Substitutions in an antibody Fv against an iron-only hydrogenase system regulator

The binder, an antibody Fv, covered a glutamate-rich surface formed by two helices and an adjoining loop of the iron-only hydrogenase system regulator from Bacillota, possibly represented here by a single domain. All structures and binding effects were computed, and none was measured.

Target sequence: MAQGIFVVGILVDDRANHGPEVQSVLTRFGSTILSRNGIPDPTRSRGIITVTMQSEREDSEKLAAELQGIEGVRARVIHLGDALN

Starting design: VH: QVQLVESGPGLVQPSQSLSITCTVSGFLLKFYSIHWVRQSPGKGLEWLGVISRKGKTYYNAAFISRLSITKDNSKSQVFFKMNSLQPNDTAVYYCDRLLKGYNALAYWGQGTLVTVSA VL: DVLMTQSPLSLPVSLGDQASISCRSSQTLLHSDGNTYLEWYLQKPGQSPKLLIYKASNRFYGVPDRFSGSGSGTDFTLKISRVEAEDLGVYYCFQTVTDRLTFGGGTKLEIK

Residues were numbered sequentially along each chain, not by an antibody convention. Heavy-chain CDR-H1 lay against the target helix bearing Pro20, Glu21, Ser24 and Arg28. CDR-H3 reached target Ala65, Glu66, Gln68 and Gly69 on the other helix and Glu71 in the loop, while light-chain CDR-L2 lay by target Glu61, Lys62 and Ala65. Each trial was made from, and compared with, the best design so far, called the incumbent.

Trial 1. Heavy-chain Lys100→Arg was combined with light-chain Tyr61→Ser. The CDR-H3 lysine had formed a main-chain hydrogen bond with target Gly69 and rested against Glu71; the CDR-L2 tyrosine had covered target Glu61, Lys62 and Ala65. The variant ranked far worse, and no reliable pose emerged. Arginine preserves the charge, whereas serine removes a whole ring, so lost packing was a plausible but unisolated cause.

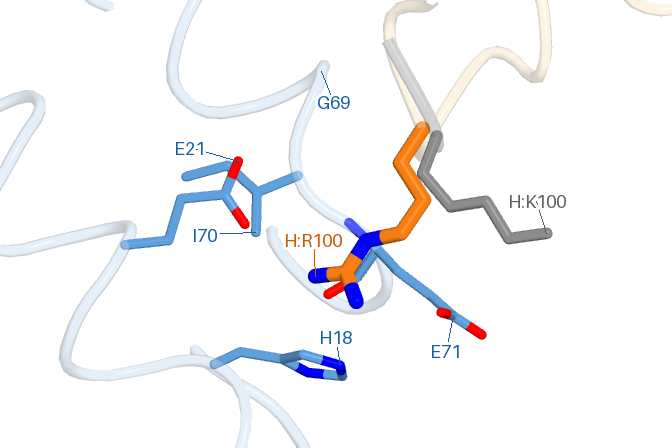
Heavy-chain Lys100→Arg overlaid on the incumbent's pose, with the old side chain gray, the new one orange and target residues, including Gly69 and Glu71, blue. Throughout, dashed lines are the polar contacts of just the one model drawn; the text follows the consensus of the predictions, so the two can differ.

Trial 2. Heavy-chain Arg53→Asn and Leu99→Ile altered a CDR-H2 residue salt-bridged to target Glu21 and a CDR-H3 residue lying against target Gly69. The pair underperformed heavily in silico and could not be placed with confidence. Asparagine cannot form a salt bridge, and isoleucine branches closer to the backbone than leucine; either difference might have mattered.

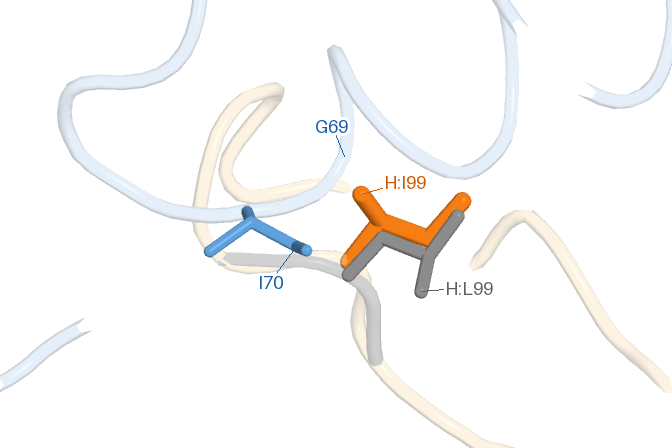
Heavy-chain Leu99→Ile overlaid on the incumbent's pose, near target Gly69 and Ile70.

Trial 3. The substitutions were heavy-chain Tyr32→Arg, Lys100→Arg and Gly101→Pro. Tyr32, in CDR-H1, had touched and hydrogen-bonded to target Glu21. Lys100 and Gly101 had both bonded to the main chain of target Gly69, with the lysine also meeting Glu71. A far worse ranking followed, with no dependable pose. Proline restricts the backbone and lacks an amide hydrogen, so it may have disrupted the pairing with Gly69.

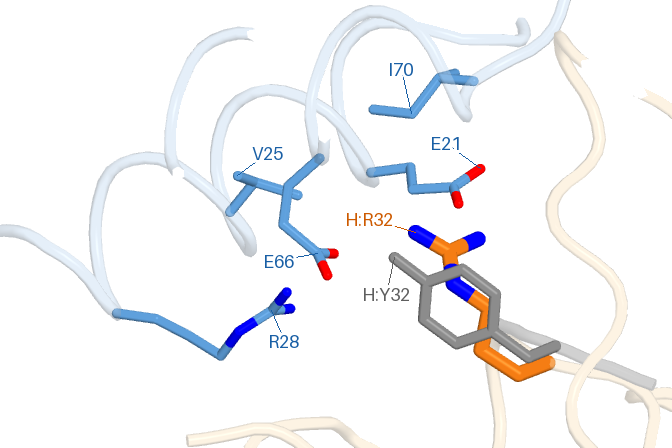
Heavy-chain Tyr32→Arg overlaid on the incumbent's pose, near target Glu21, Arg28 and Glu66.

Trial 4. Heavy-chain Arg97→Asn accompanied Gly101→Asn in CDR-H3. Arg97 had formed a salt bridge with target Glu66 while sitting near the like-charged Arg28, and Gly101 had paired with the target Gly69 backbone. This design fell far below the incumbent in rank, and its placement was uncertain. Any relief from repulsion was perhaps outweighed by losing the bridge or by crowding at the glycine position.

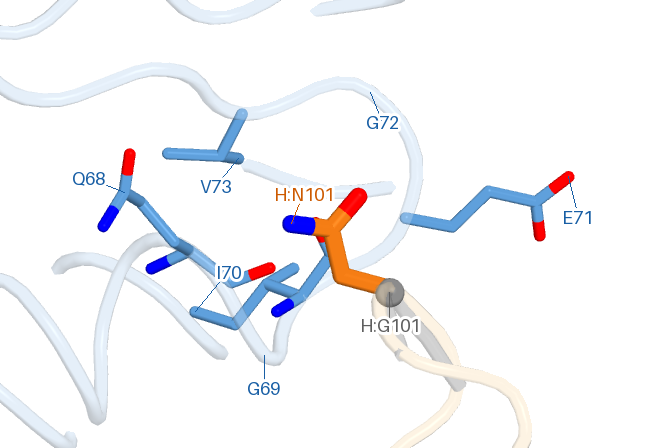
Heavy-chain Gly101→Asn overlaid on the incumbent's pose, near target Gln68, Gly69 and Glu71.

Trial 5. Heavy-chain Leu28→Ile and Tyr107→Phe were joined by light-chain Tyr61→Arg. Leu28, in CDR-H1, had only grazed target Ser24 and Arg28; Tyr107, in CDR-H3, had leaned on and hydrogen-bonded to target Glu66; the light-chain tyrosine had covered target Glu61, Lys62 and Ala65. In silico, the combination greatly underperformed and yielded no trustworthy pose. Phenylalanine lacks the bonding hydroxyl, and arginine may have fitted the helix less well than a ring.

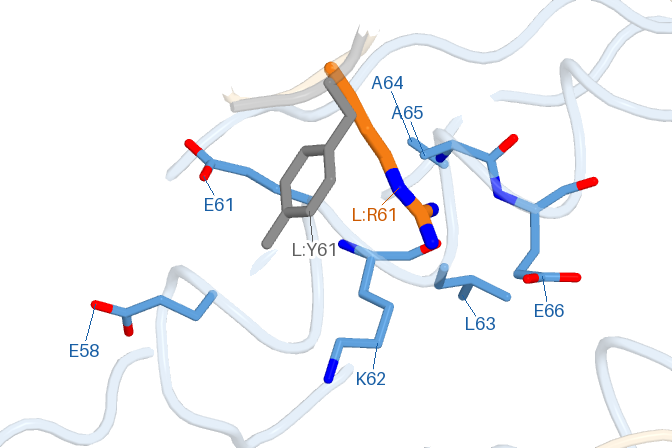
Light-chain Tyr61→Arg overlaid on the incumbent's pose, near target Glu61, Lys62 and Ala65.

Trial 6. Heavy-chain Phe31→Glu and Leu99→Tyr replaced a CDR-H1 ring resting on target Pro20, Glu21 and Ser24 and the leucine against target Gly69. The result ranked far worse, without a settled pose. A carboxylate beside target Glu21 would probably be repelled, and tyrosine may have been too large for the leucine's space.

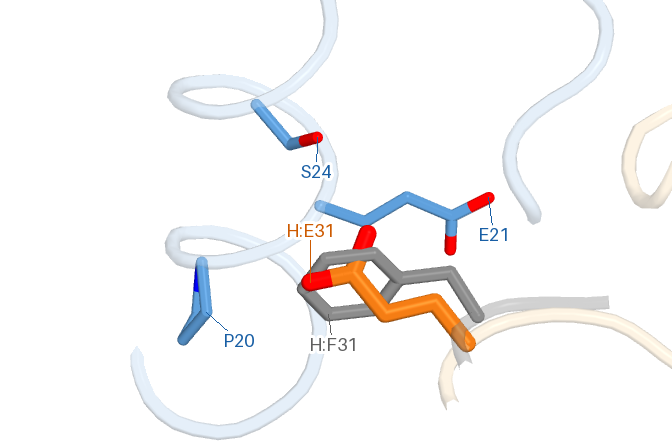
Heavy-chain Phe31→Glu overlaid on the incumbent's pose, near target Pro20, Glu21 and Ser24.

Trial 7. Heavy-chain Leu28→Phe was paired with Tyr102→Met. Leu28 had brushed target Ser24 and Arg28, while Tyr102, in CDR-H3, had hydrogen-bonded to the target Ala65 backbone and lain over Gln68 and Gly69. The variant underperformed in silico. Phe28 now met target Ser24, and Met102 touched target Ala65 and Gln68 but lost the hydrogen bond and the Gly69 contact. Light-chain Tyr61 also left target Glu61. The added packing apparently did not repay these losses.

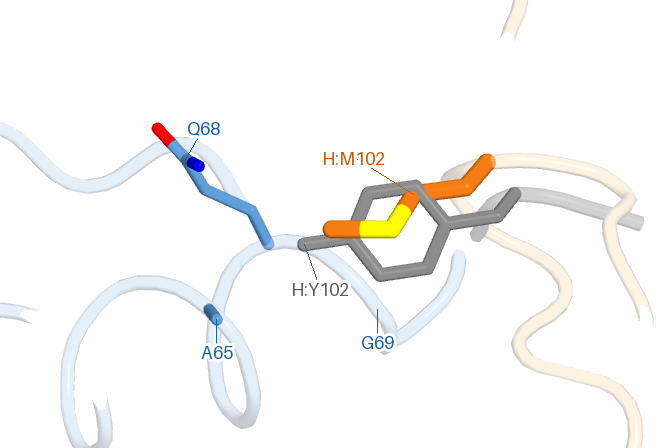
Heavy-chain Tyr102→Met beside target Ala65, Gln68 and Gly69.

Trial 8. Heavy-chain Phe31→Val and Tyr102→Ser exchanged the ring on target Pro20, Glu21 and Ser24 and the ring spanning target Ala65, Gln68 and Gly69. Together they ranked far worse, leaving the pose unresolved. Shorter side chains probably removed packing from both helices, and serine's hydroxyl would be unlikely to reach as far as tyrosine's.

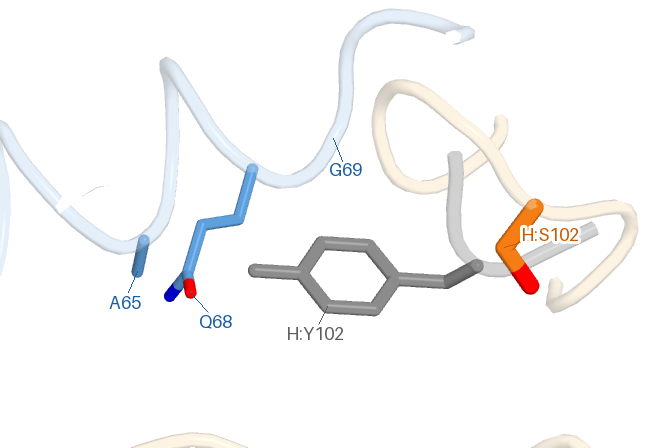
Heavy-chain Tyr102→Ser overlaid on the incumbent's pose, near target Ala65, Gln68 and Gly69.

Trial 9. Heavy-chain Leu28→Pro and Tyr32→Ser both lay in CDR-H1, where the leucine had skimmed target Ser24 and Arg28 and the tyrosine had touched and bonded to target Glu21. This design outperformed the incumbent in silico and replaced it, carrying both substitutions forward. Pro28 kept the same marginal contacts, and Ser32 made no consistent ones, so contacts did not explain the gain. Proline may have stiffened the loop, or serine may have eased crowding.

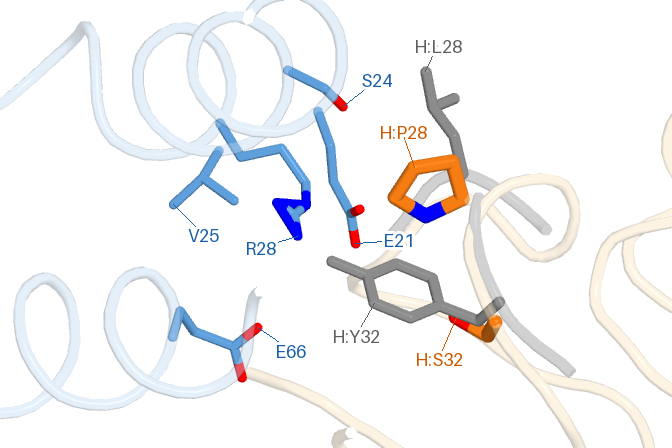
Heavy-chain Tyr32→Ser and Leu28→Pro near target Glu21, Ser24 and Arg28.

Trial 10. Heavy-chain Phe31→Leu, Arg97→Leu and Tyr107→Gly altered the ring on target Pro20, Glu21 and Ser24, the arginine bridging target Glu66 near Arg28, and the tyrosine bonded to Glu66. The ranking was far worse, and no pose was convincing. Neither Leu97 nor Gly107 offers a polar side chain to Glu66, which may have compounded the loss of aromatic packing.

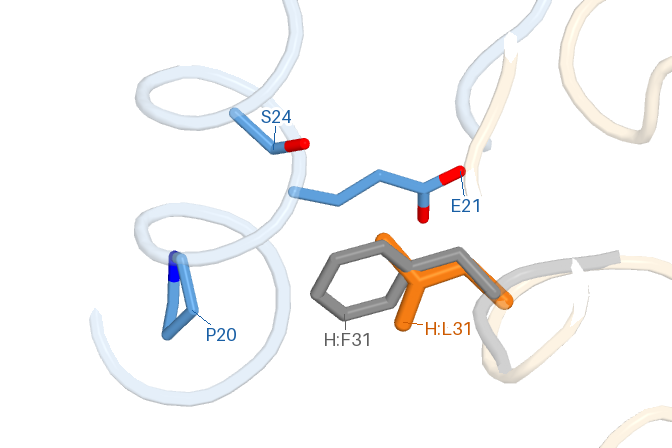
Heavy-chain Phe31→Leu overlaid on the incumbent's pose, near target Pro20, Glu21 and Ser24.

Trial 11. CDR-H3 received heavy-chain Arg97→Tyr, Leu99→Ile and Lys100→Asn. The original residues had respectively bridged target Glu66, touched Gly69, and bonded to Gly69 while contacting Glu71. The variant underperformed by a wide margin in silico and lacked a reliable placement. Removing two positive charges opposite an acidic surface was a likely contributor, although isoleucine could also have disturbed the fit.

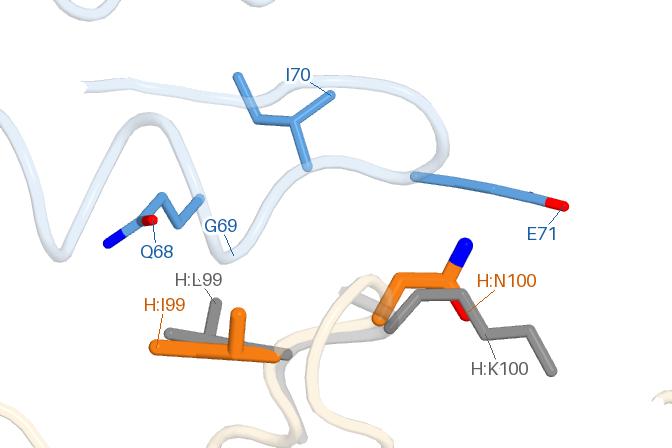
Heavy-chain Lys100→Asn and Leu99→Ile overlaid on the incumbent's pose, near target Gly69 and Glu71.

Trial 12. Heavy-chain Phe31→Tyr and Gly101→Asn were combined with light-chain Tyr61→Asp. Phe31 had rested on target Pro20, Glu21 and Ser24, Gly101 had bonded to target Gly69, and the light-chain tyrosine had covered target Glu61, Lys62 and Ala65. The design ranked far worse, with its pose in doubt. Aspartate near target Glu61 and a side chain at the glycine position were both plausible liabilities; the added hydroxyl at position 31 could not be judged separately.

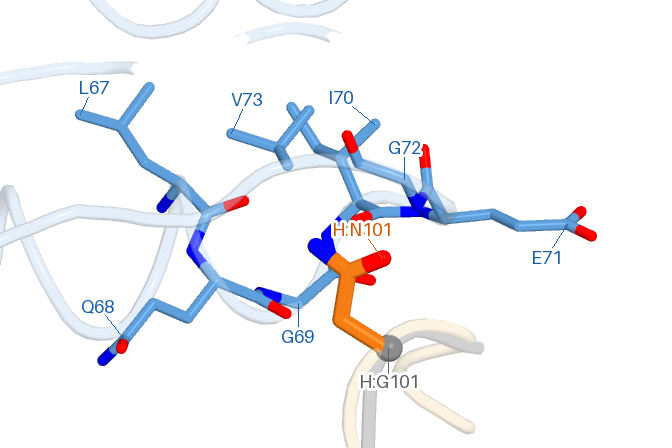
Heavy-chain Gly101→Asn overlaid on the incumbent's pose, near target Gly69, Ile70 and Glu71.

Trial 13. Heavy-chain Phe27→His and Arg53→Ser were made with light-chain Tyr61→Phe. Phe27, in CDR-H1, had only lightly touched target Arg28 in the incumbent; Arg53 had bridged target Glu21; the tyrosine had covered target Glu61, Lys62 and Ala65. Ranking better, this design became the incumbent with all three substitutions. His27 hydrogen-bonded to target Glu21 and Arg28 and lay against Glu21, plausibly because its ring can both donate and accept. Ser53 made no lasting contact, but heavy-chain Arg97 switched its bridge from target Glu66 to Glu21 and escaped Arg28. Light-chain Phe61 kept the tyrosine's packing. The rearrangement around Glu21 probably helped, although no substitution was isolated.

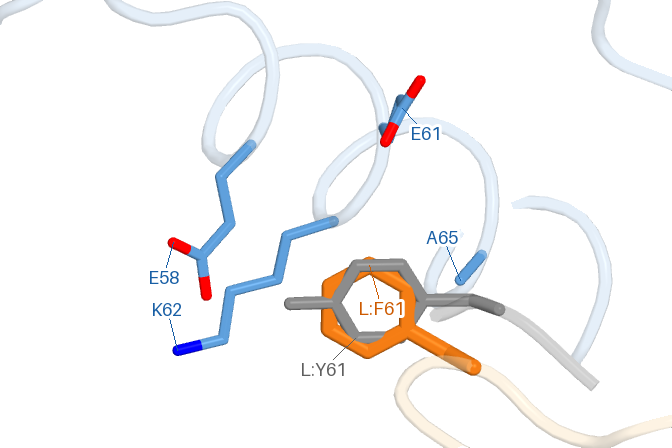
Light-chain Tyr61→Phe beside target Glu61, Lys62 and Ala65.

Trial 14. Heavy-chain His27→Phe, Phe31→Gln and Leu99→Tyr changed the histidine bonded to target Glu21 and Arg28, the ring now on target Pro20 and Glu21, and the leucine against target Gly69. The variant fared far worse in the ranking and gave no credible pose. Lost hydrogen bonds, lost ring packing and added bulk near Gly69 could each have contributed.

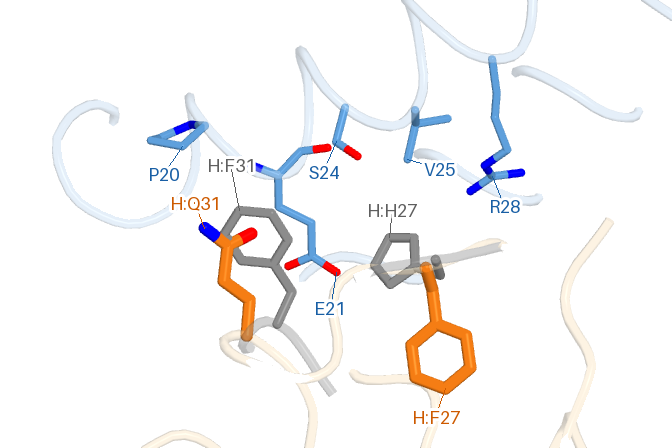
Heavy-chain Phe31→Gln and His27→Phe overlaid on the incumbent's pose, near target Pro20, Glu21 and Arg28.

Trial 15. Heavy-chain His27→Phe and light-chain Phe61→Tyr restored starting residues in place of the histidine bonded to target Glu21 and Arg28 and the ring on target Glu61, Lys62 and Ala65. The reversion ranked worse. Phe27 merely grazed target Arg28, light-chain Tyr61 missed target Glu61, and heavy-chain Arg97 returned from target Glu21 to Glu66, near Arg28. Because heavy-chain Ser53 remained, removing Arg53 was apparently not enough to redirect Arg97.

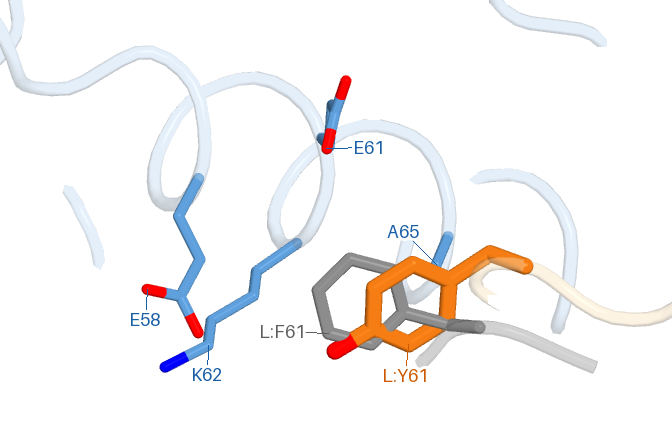
Light-chain Phe61→Tyr near target Glu61, Lys62 and Ala65.

Trial 16. Heavy-chain His27→Phe was combined with Tyr102→Phe, replacing the residue bonded to target Glu21 and Arg28 and the one bonded to the target Ala65 backbone above Gln68 and Gly69. The pair underperformed severely in silico. Phe102 touched target Ala65, Gln68 and Gly69 but made no hydrogen bond, and Phe27 scarcely reached target Arg28. Light-chain Phe61 traded target Lys62 for Ala64. Heavy-chain Arg97 again returned to target Glu66, suggesting that its bridge to Glu21 depended on His27. The larger drop than in trial 15 pointed to the Tyr102 hydroxyl, though the light chains also differed.

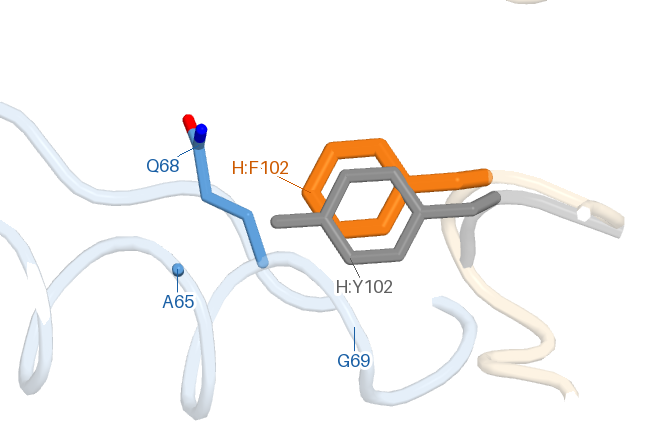
Heavy-chain Tyr102→Phe beside target Ala65, Gln68 and Gly69.

The best design overall came from trial 13 and carried heavy-chain Phe27→His, Leu28→Pro, Tyr32→Ser and Arg53→Ser with light-chain Tyr61→Phe. It ranked far better than the start, and its predicted interface was moderately confident.

Final design: VH: QVQLVESGPGLVQPSQSLSITCTVSGHPLKFSSIHWVRQSPGKGLEWLGVISSKGKTYYNAAFISRLSITKDNSKSQVFFKMNSLQPNDTAVYYCDRLLKGYNALAYWGQGTLVTVSA VL: DVLMTQSPLSLPVSLGDQASISCRSSQTLLHSDGNTYLEWYLQKPGQSPKLLIYKASNRFFGVPDRFSGSGSGTDFTLKISRVEAEDLGVYYCFQTVTDRLTFGGGTKLEIK

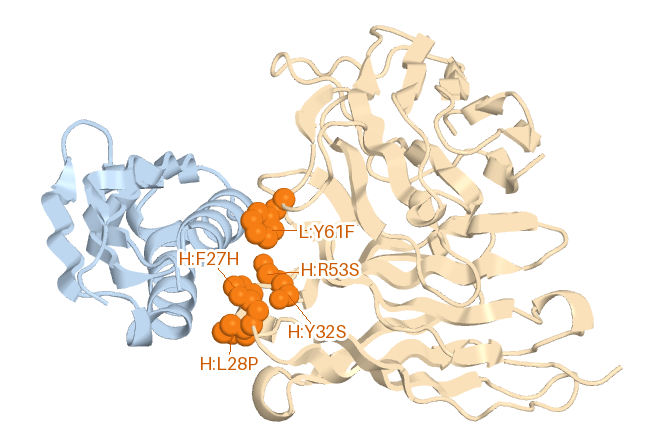
The final complex, with the target pale blue, the binder pale orange and side chains differing from the start as orange spheres.

Because substitutions were always made in groups, the preferences at single positions remained inferences. On the helix bearing target Glu21 and Arg28, the predictions favored heavy-chain His27 bonding to both, Arg97 bridging Glu21, the Gly26 backbone bonding to Arg28, and Phe31 covering target Pro20 and Glu21. Heavy-chain positions 32 and 53 tolerated serine and did not need to contact the target.

Around target Gly69, the predictions favored an unchanged heavy-chain CDR-H3: Leu99 for packing, Lys100 and Gly101 for main-chain hydrogen bonds, and Tyr102 with its hydroxyl reaching the target Ala65 backbone. Over target Glu61, Lys62 and Ala65, they favored an aromatic ring at light-chain position 61, with no need for a hydroxyl. They disfavored designs that placed acidic side chains near the target's glutamates, removed positive charge from CDR-H3, replaced heavy-chain Gly101, or gave up the rings at heavy-chain 31 and 102 or light-chain 61.